Nanobody design against a Silvimonas surface-adhesin protein E-like domain

The target is the surface-adhesin protein E-like domain-containing protein from Silvimonas: MLPLLLATTLFSLDGTNQIDMDSVKRMGNVVTVRMATSGLKLDKDPRIANALSDLELDCTAHKARIVDSFYFDQGYKLVNKTPPHDSKLTPYTDDSVFALVEAKLCDVPALLPAPAPASTK

The starting nanobody, numbered sequentially along its chain, is: QVQLVESGGGLVQAGGSLRLSCAASGATFILYQMTWFRQAPGKEREFVAAVGGFGDTTTYLPSVKGRFTISRDNAKNTVYLQMSSLKPEDTAVYYCGGVRGRYSTNEEDITYWGQGTQVTVSS

Predicted starting complex, target first:
Amino acid sequence: MLPLLLATTLFSLDGTNQIDMDSVKRMGNVVTVRMATSGLKLDKDPRIANALSDLELDCTAHKARIVDSFYFDQGYKLVNKTPPHDSKLTPYTDDSVFALVEAKLCDVPALLPAPAPASTK
Amino acid sequence: QVQLVESGGGLVQAGGSLRLSCAASGATFILYQMTWFRQAPGKEREFVAAVGGFGDTTTYLPSVKGRFTISRDNAKNTVYLQMSSLKPEDTAVYYCGGVRGRYSTNEEDITYWGQGTQVTVSS
């Protein structure tokens, strides 16, 4: 059950992370997207099983941040949220979920000028 | 350092089929849009096909759409170009290219290139 994801197009990045393709916004080289994470087991709060996070990623700099997160139990009852972060975009490693977001969202034509015919200088 | 190695080129009769492969190493392959370009003798290099990192976004040169299929196998770090209904005008050296974090059909945006594989289509 996805009570916070209305009639939207979800894309699975891996077995636990999906992105809401209808939430994608682009401003220059920066994309934002909402991500749903399932199967969470956090020692600090065992109630938490699911999260919705707003992500911001710079496709050119290869830096990202989590803007905010909402944490839910298995029944999708809200149990915690993080406040908006004063955070800078920071580098991520190639094995992070941010790399998968990059691979899905940064290779679309809206991030580049219209292609020119093949030419070399 | 990323290395791209094409294979599968050769001589084929018009109407025939051929599958090109490009094996990548030295990079996290899913991060790269993979692209095929080609260059016929006396002509500029031209875009043929591109596939995004997850394999579900593709773009084709209009003259090859319906005849060529680009695909990728991220477990094998390999991109393919399946060519069908080949014509003499498809004769060219085919190059594999890669770019990270952007989509492009422009050869100037490609960061890594293979050495190329010759495809010759005889009538």

All structures and binding outcomes here are computed, not measured.

Round 1 takes the starting nanobody as the reference. What do the replacements F54Y in CDR2 and G101A in CDR3 do?

Result: They are predicted to destabilize the complex greatly. In the reference, Phe54 rests against the target's Phe11, Leu13, Leu100, Ala103 and Lys104. A hydroxyl may suit this mostly nonpolar patch poorly, but no reliable pose emerges to separate the two replacements.

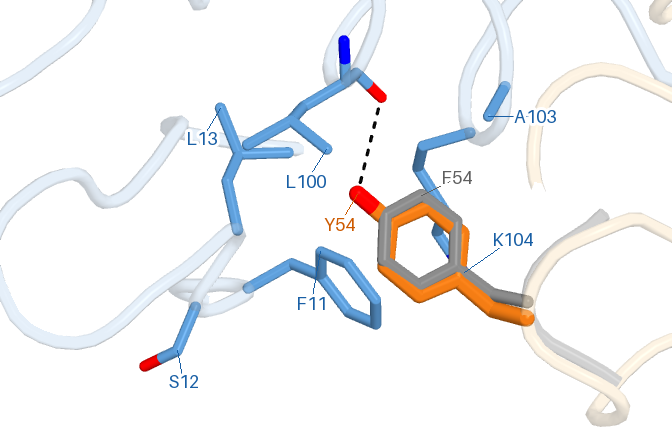
F54Y near target Phe11, Leu13 and Leu100, with old side chains gray, new ones orange and target residues blue. Only one of the repeated predictions is pictured each time, with dashes for its possible hydrogen bonds; the discussion ignores those that don't recur across predictions.

Round 2: how does L31G in CDR1 fare with N106Y in CDR3?

Result: The pair is expected to reduce affinity, and its placement is uncertain. Glycine removes the side chain that covers the target's Asp94, Ala99 and Glu102, a plausible cost. The binder's Asn106 has no lasting contact to lose.

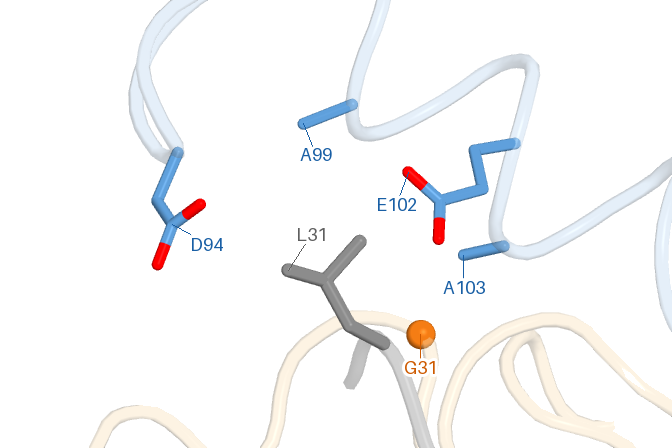
L31G, overlaid on the reference pose, near target Asp94, Ala99 and Glu102.

Round 3: what about F54W with E107P in CDR3?

Result: This variant is predicted to bind far better and becomes the reference. Trp54 keeps the phenylalanine's contacts, and its ring NH can donate the new hydrogen bond to the backbone of target Leu100. Binder position 107 makes no steady contact before or after, so any contribution from proline is probably indirect.

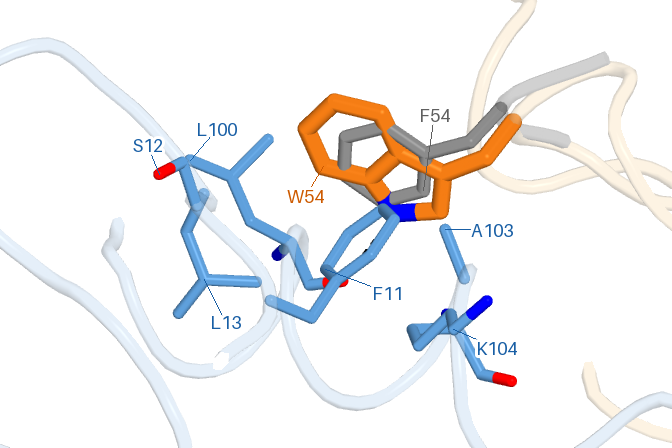
F54W near target Phe11, Leu13 and Leu100.

Round 4: what follows from L31F with Y103K in CDR3?

Result: A large reduction in affinity is expected, and no pose is convincing. Phenylalanine may crowd the space Leu31 fills, while lysine gives up the ring that lies against the target's Asp107, Val108 and Pro109.

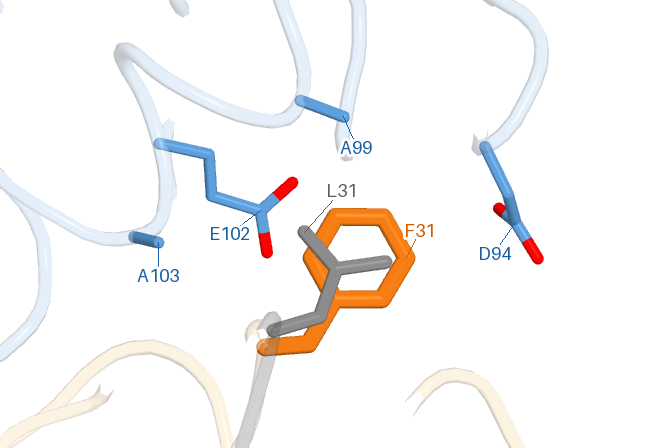
L31F near target Asp94, Ala99 and Glu102.

Round 5: how does CDR1 take T28F and I30P?

Result: The nanobody is predicted to bind far worse, with no dependable pose. Phenylalanine cannot reproduce Thr28's hydrogen bond to target Asp94. Ile30 only grazes the target, but proline could distort the loop.

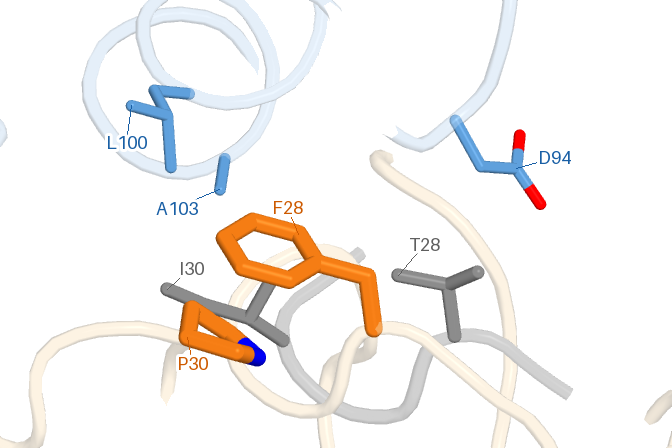
T28F and I30P near target Asp94, Leu100 and Ala103.

Round 6: what does L31W do alone?

Result: It is predicted to destabilize the complex severely. The model cannot place this variant reliably, which suggests that tryptophan is too bulky for the leucine's spot against target Asp94, Ala99 and Glu102.

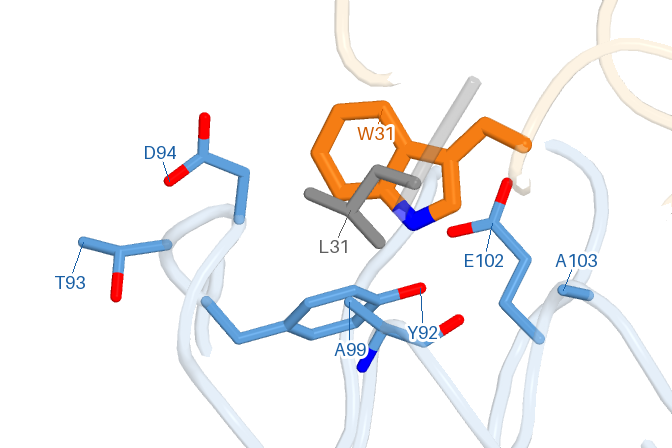
L31W near target Asp94, Ala99 and Glu102.

Round 7: what happens with Q33T in CDR1 and Y103R?

Result: They are expected to enhance affinity, and both enter the reference. Thr33 hydrogen-bonds to target Asp107, which glutamine only brushed. Arg103 loses the tyrosine's contact with Val108 but forms a salt bridge with Asp107 and a hydrogen bond to its backbone. The binder's Thr57 also gains a bond to Asp107. Surrounding this acidic residue with donors probably helps, though neither replacement is tested alone.

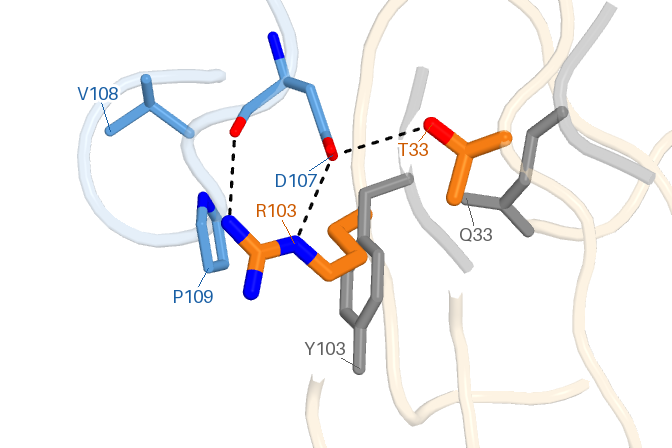
Y103R and Q33T near target Asp107, Val108 and Pro109.

Round 8: where does I30V lead alongside D109T in CDR3?

Result: Binding is predicted to be far worse. Like isoleucine, valine only skims target Leu100 and Ala103, and binder position 109 has no steady contact either way. Thr28 loses its hydrogen bond to target Asp94, hinting at a shifted CDR1, but local contacts explain little.

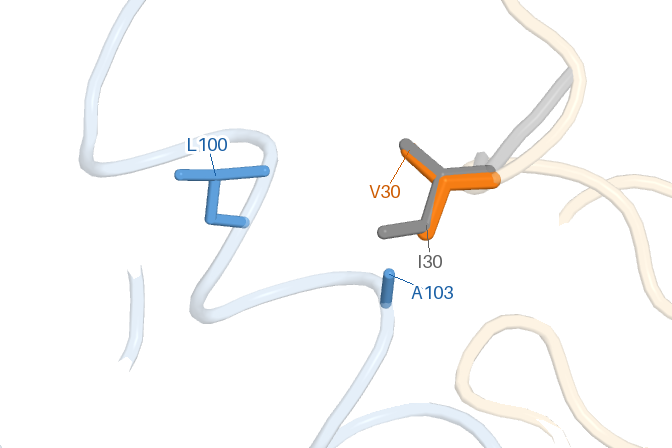
I30V near target Leu100 and Ala103.

Round 9: what does W54F do alone?

Result: It is expected to reduce affinity. Phenylalanine touches the same residues but loses the hydrogen bond to the target's Leu100 backbone, and a new backbone bond from Gly101 to target Asp107 apparently does not compensate. This isolates a benefit of tryptophan.

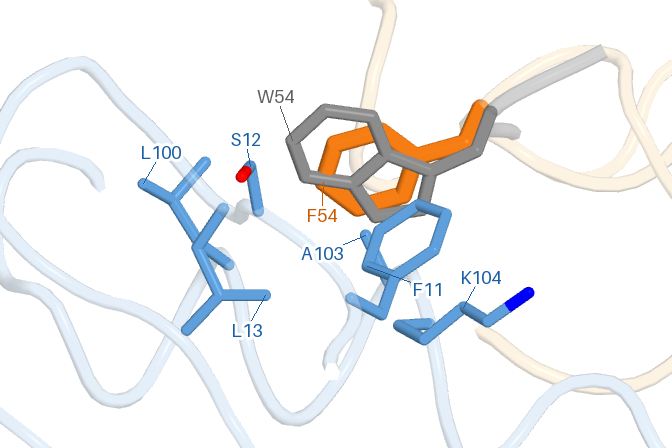
W54F near target Phe11, Leu13 and Leu100.

Round 10: how do R100S and R103K play out in CDR3?

Result: The complex is predicted to be greatly destabilized, and no trustworthy pose is found. Serine cannot replace Arg100's salt bridges to target Asp94 and Glu102 or its reach to His62. Lysine keeps the charge at 103 but offers target Asp107 fewer hydrogen-bonding groups.

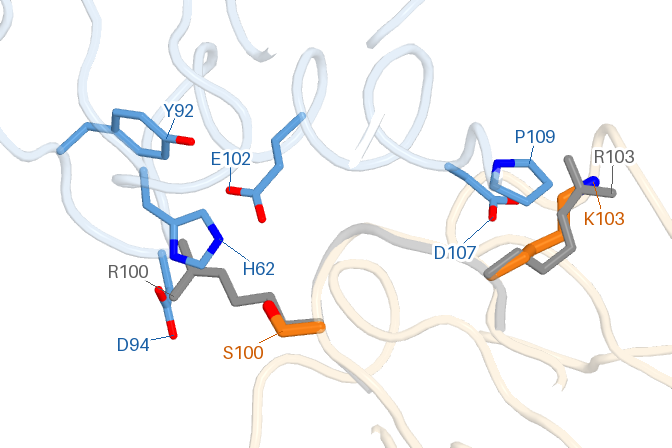
R100S and R103K, overlaid on the reference pose, near target Asp94, Glu102 and Asp107.

Round 11: what comes of L31V with R102I in CDR3?

Result: This design is predicted to bind worse. The shorter Val31 keeps target Ala99 but loses Asp94 and Glu102, and Thr28's bond to Asp94 disappears. Arg102 only brushes target Cys106, Asp107 and Leu112, and isoleucine just the first. The thinner CDR1 contact is a plausible cause.

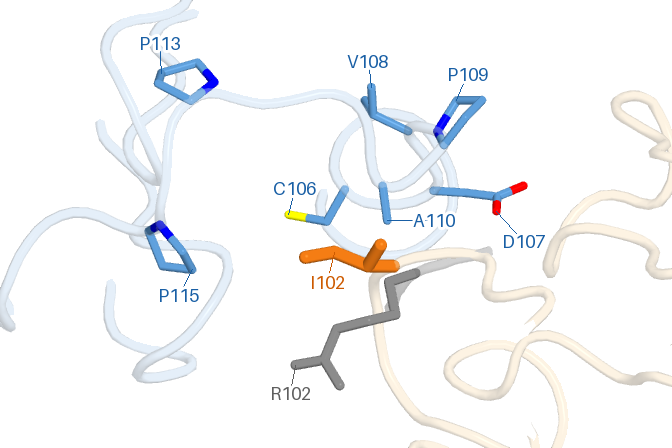
R102I near target Cys106, Asp107 and Pro109.

Round 12: what if L31G is paired with G53R in CDR2?

Result: Affinity is expected to fall sharply, with the pose unresolved. The leucine's packing is gone again, and Gly53, just touching target Ala103, may leave no room for arginine.

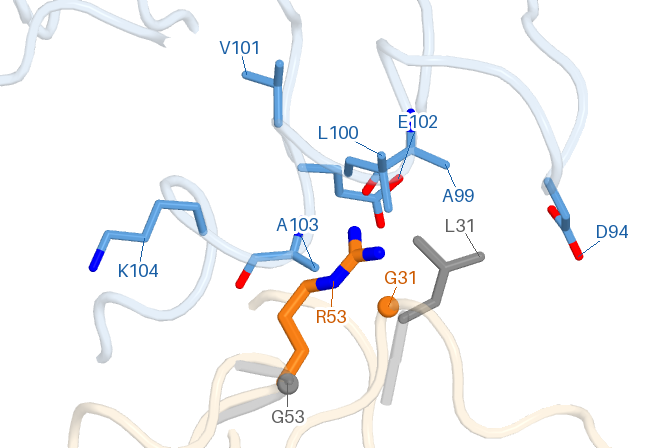
L31G and G53R, overlaid on the reference pose, near target Asp94, Ala99 and Ala103.

Round 13: what do G101R and R103Y do together?

Result: The pair is predicted to destabilize the complex heavily, leaving no credible pose. Tyrosine, accommodated at 103 earlier, forfeits the salt bridge to target Asp107. Arginine may be too large where Gly101 sits beside target Glu102 and Cys106.

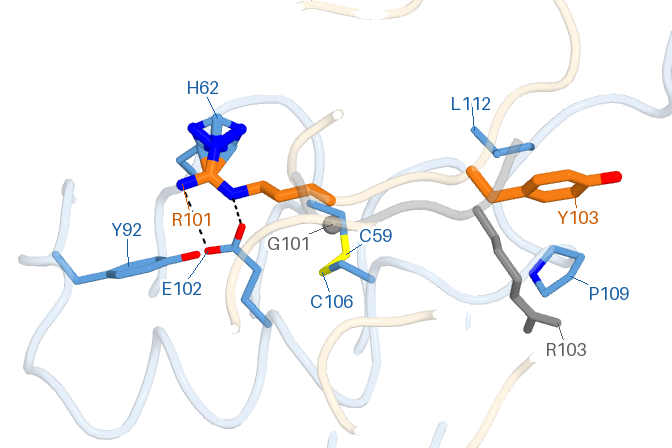
R103Y and G101R near target His62, Glu102 and Cys106.

Round 14: how does I30V fare with D109N?

Result: Far worse binding is predicted. Val30 still grazes target Leu100 and Ala103, and Asn109 has no steady partner, so the contacts do not explain it. As in round 8, both Ile30 and the charge at binder position 109 are removed, and either could matter.

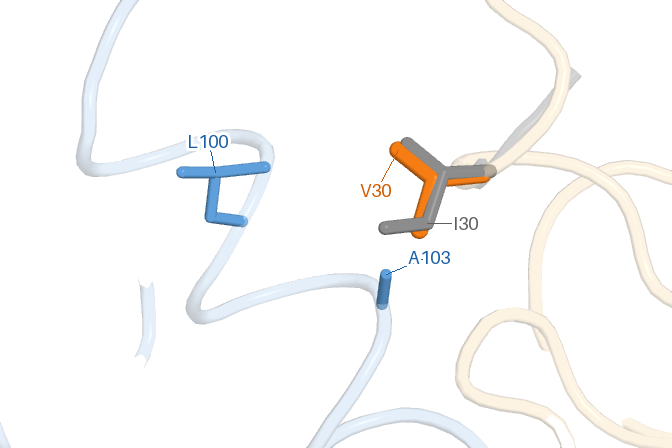
I30V near target Leu100 and Ala103.

Round 15: what is the effect of G52Y in CDR2?

Result: It is expected to reduce affinity greatly, and the docking becomes uncertain. Gly52 hydrogen-bonds through its backbone to target Asp107, a close approach that a tyrosine ring probably obstructs.

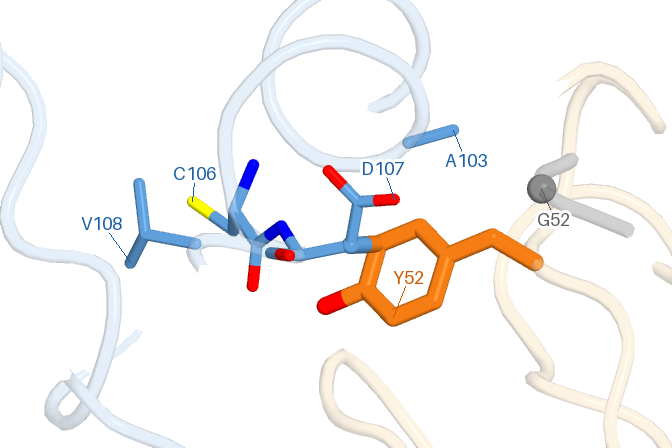
G52Y near target Ala103, Cys106 and Asp107.

Round 16: how does CDR2 respond to D56W and T57K?

Result: The variant is predicted to bind much worse and finds no reliable pose. It gives up Asp56's salt bridge to target Lys104 and the Thr57 hydroxyl near target Asp107. Either loss, or the added bulk, could be responsible.

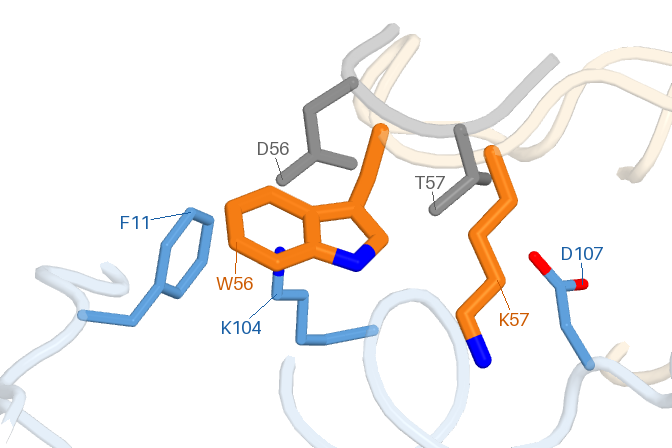
D56W and T57K near target Phe11, Lys104 and Asp107.

Round 17: what does G101S do alone?

Result: It is predicted to stabilize the complex and joins the reference. Where glycine made only glancing contact, serine presses against target Glu102 and hydrogen-bonds to it, although Thr57's bond to target Asp107 is lost. A small polar side chain seems to suit this space. The alanine and arginine tried here offer no hydroxyl, and each came with another replacement.

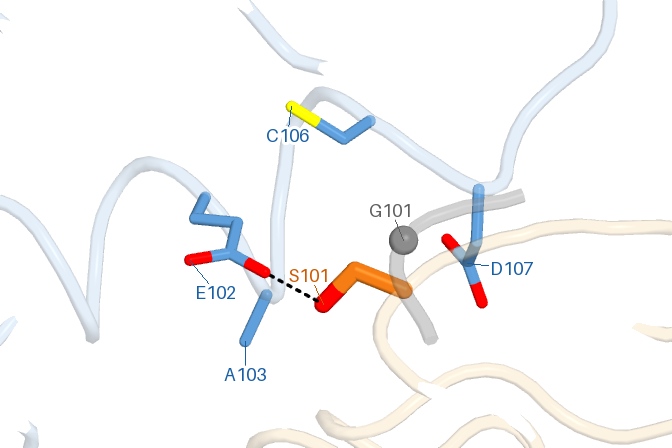
G101S near target Glu102, Ala103 and Cys106.

Round 18: what happens with W54S and S101T?

Result: A steep drop in affinity is expected, with no settled pose. Serine at 54 removes the ring covering target Phe11, Leu13 and Leu100, probably a major loss. Threonine keeps a hydroxyl for target Glu102, but whether its extra methyl fits cannot be judged separately.

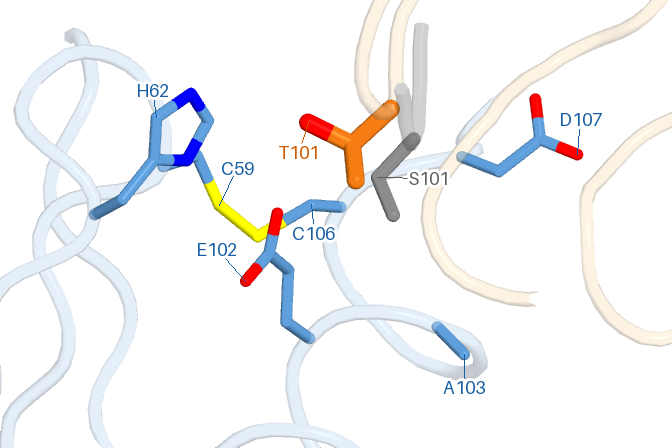
S101T near target His62, Glu102 and Cys106.

The best design is that of round 17, which carries Q33T, F54W, G101S, Y103R and E107P. It has a confidently modelled interface and is predicted to bind far better than the start.

Its sequence is: QVQLVESGGGLVQAGGSLRLSCAASGATFILYTMTWFRQAPGKEREFVAAVGGWGDTTTYLPSVKGRFTISRDNAKNTVYLQMSSLKPEDTAVYYCGGVRSRRSTNPEDITYWGQGTQVTVSS

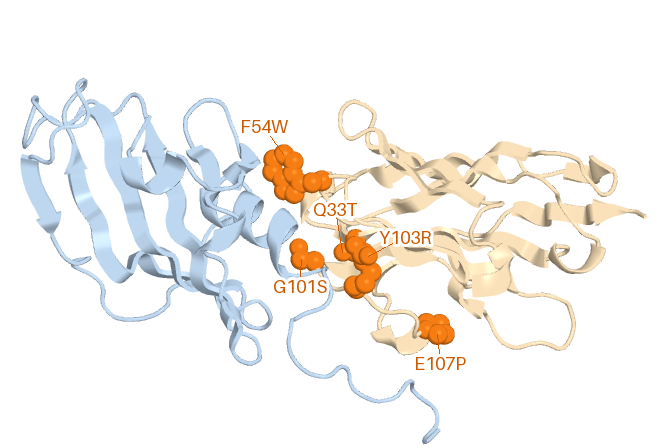
The final complex, with the target pale blue, the binder pale orange and changed side chains as orange spheres.

So what does this target want? The predictions favor tryptophan at binder position 54, covering the patch around target Phe11, Leu13 and Leu100 while hydrogen-bonding to the Leu100 backbone. They favor complementary partners for the target's charges: Arg100 for Asp94 and Glu102, Thr28 for Asp94, Ser101 for Glu102, Thr33 and Arg103 for Asp107, and Asp56 for Lys104. Medium-sized aliphatic side chains suit CDR1, with Ile30 against target Leu100 and Leu31 against Ala99.

The predictions disfavor bulk at binder positions 31 and 52. On the weaker evidence of paired replacements, they also argue against shrinking Ile30 or Leu31, placing arginine at 53 or 101, neutralizing the binder's Asp109, and giving up the salt bridges.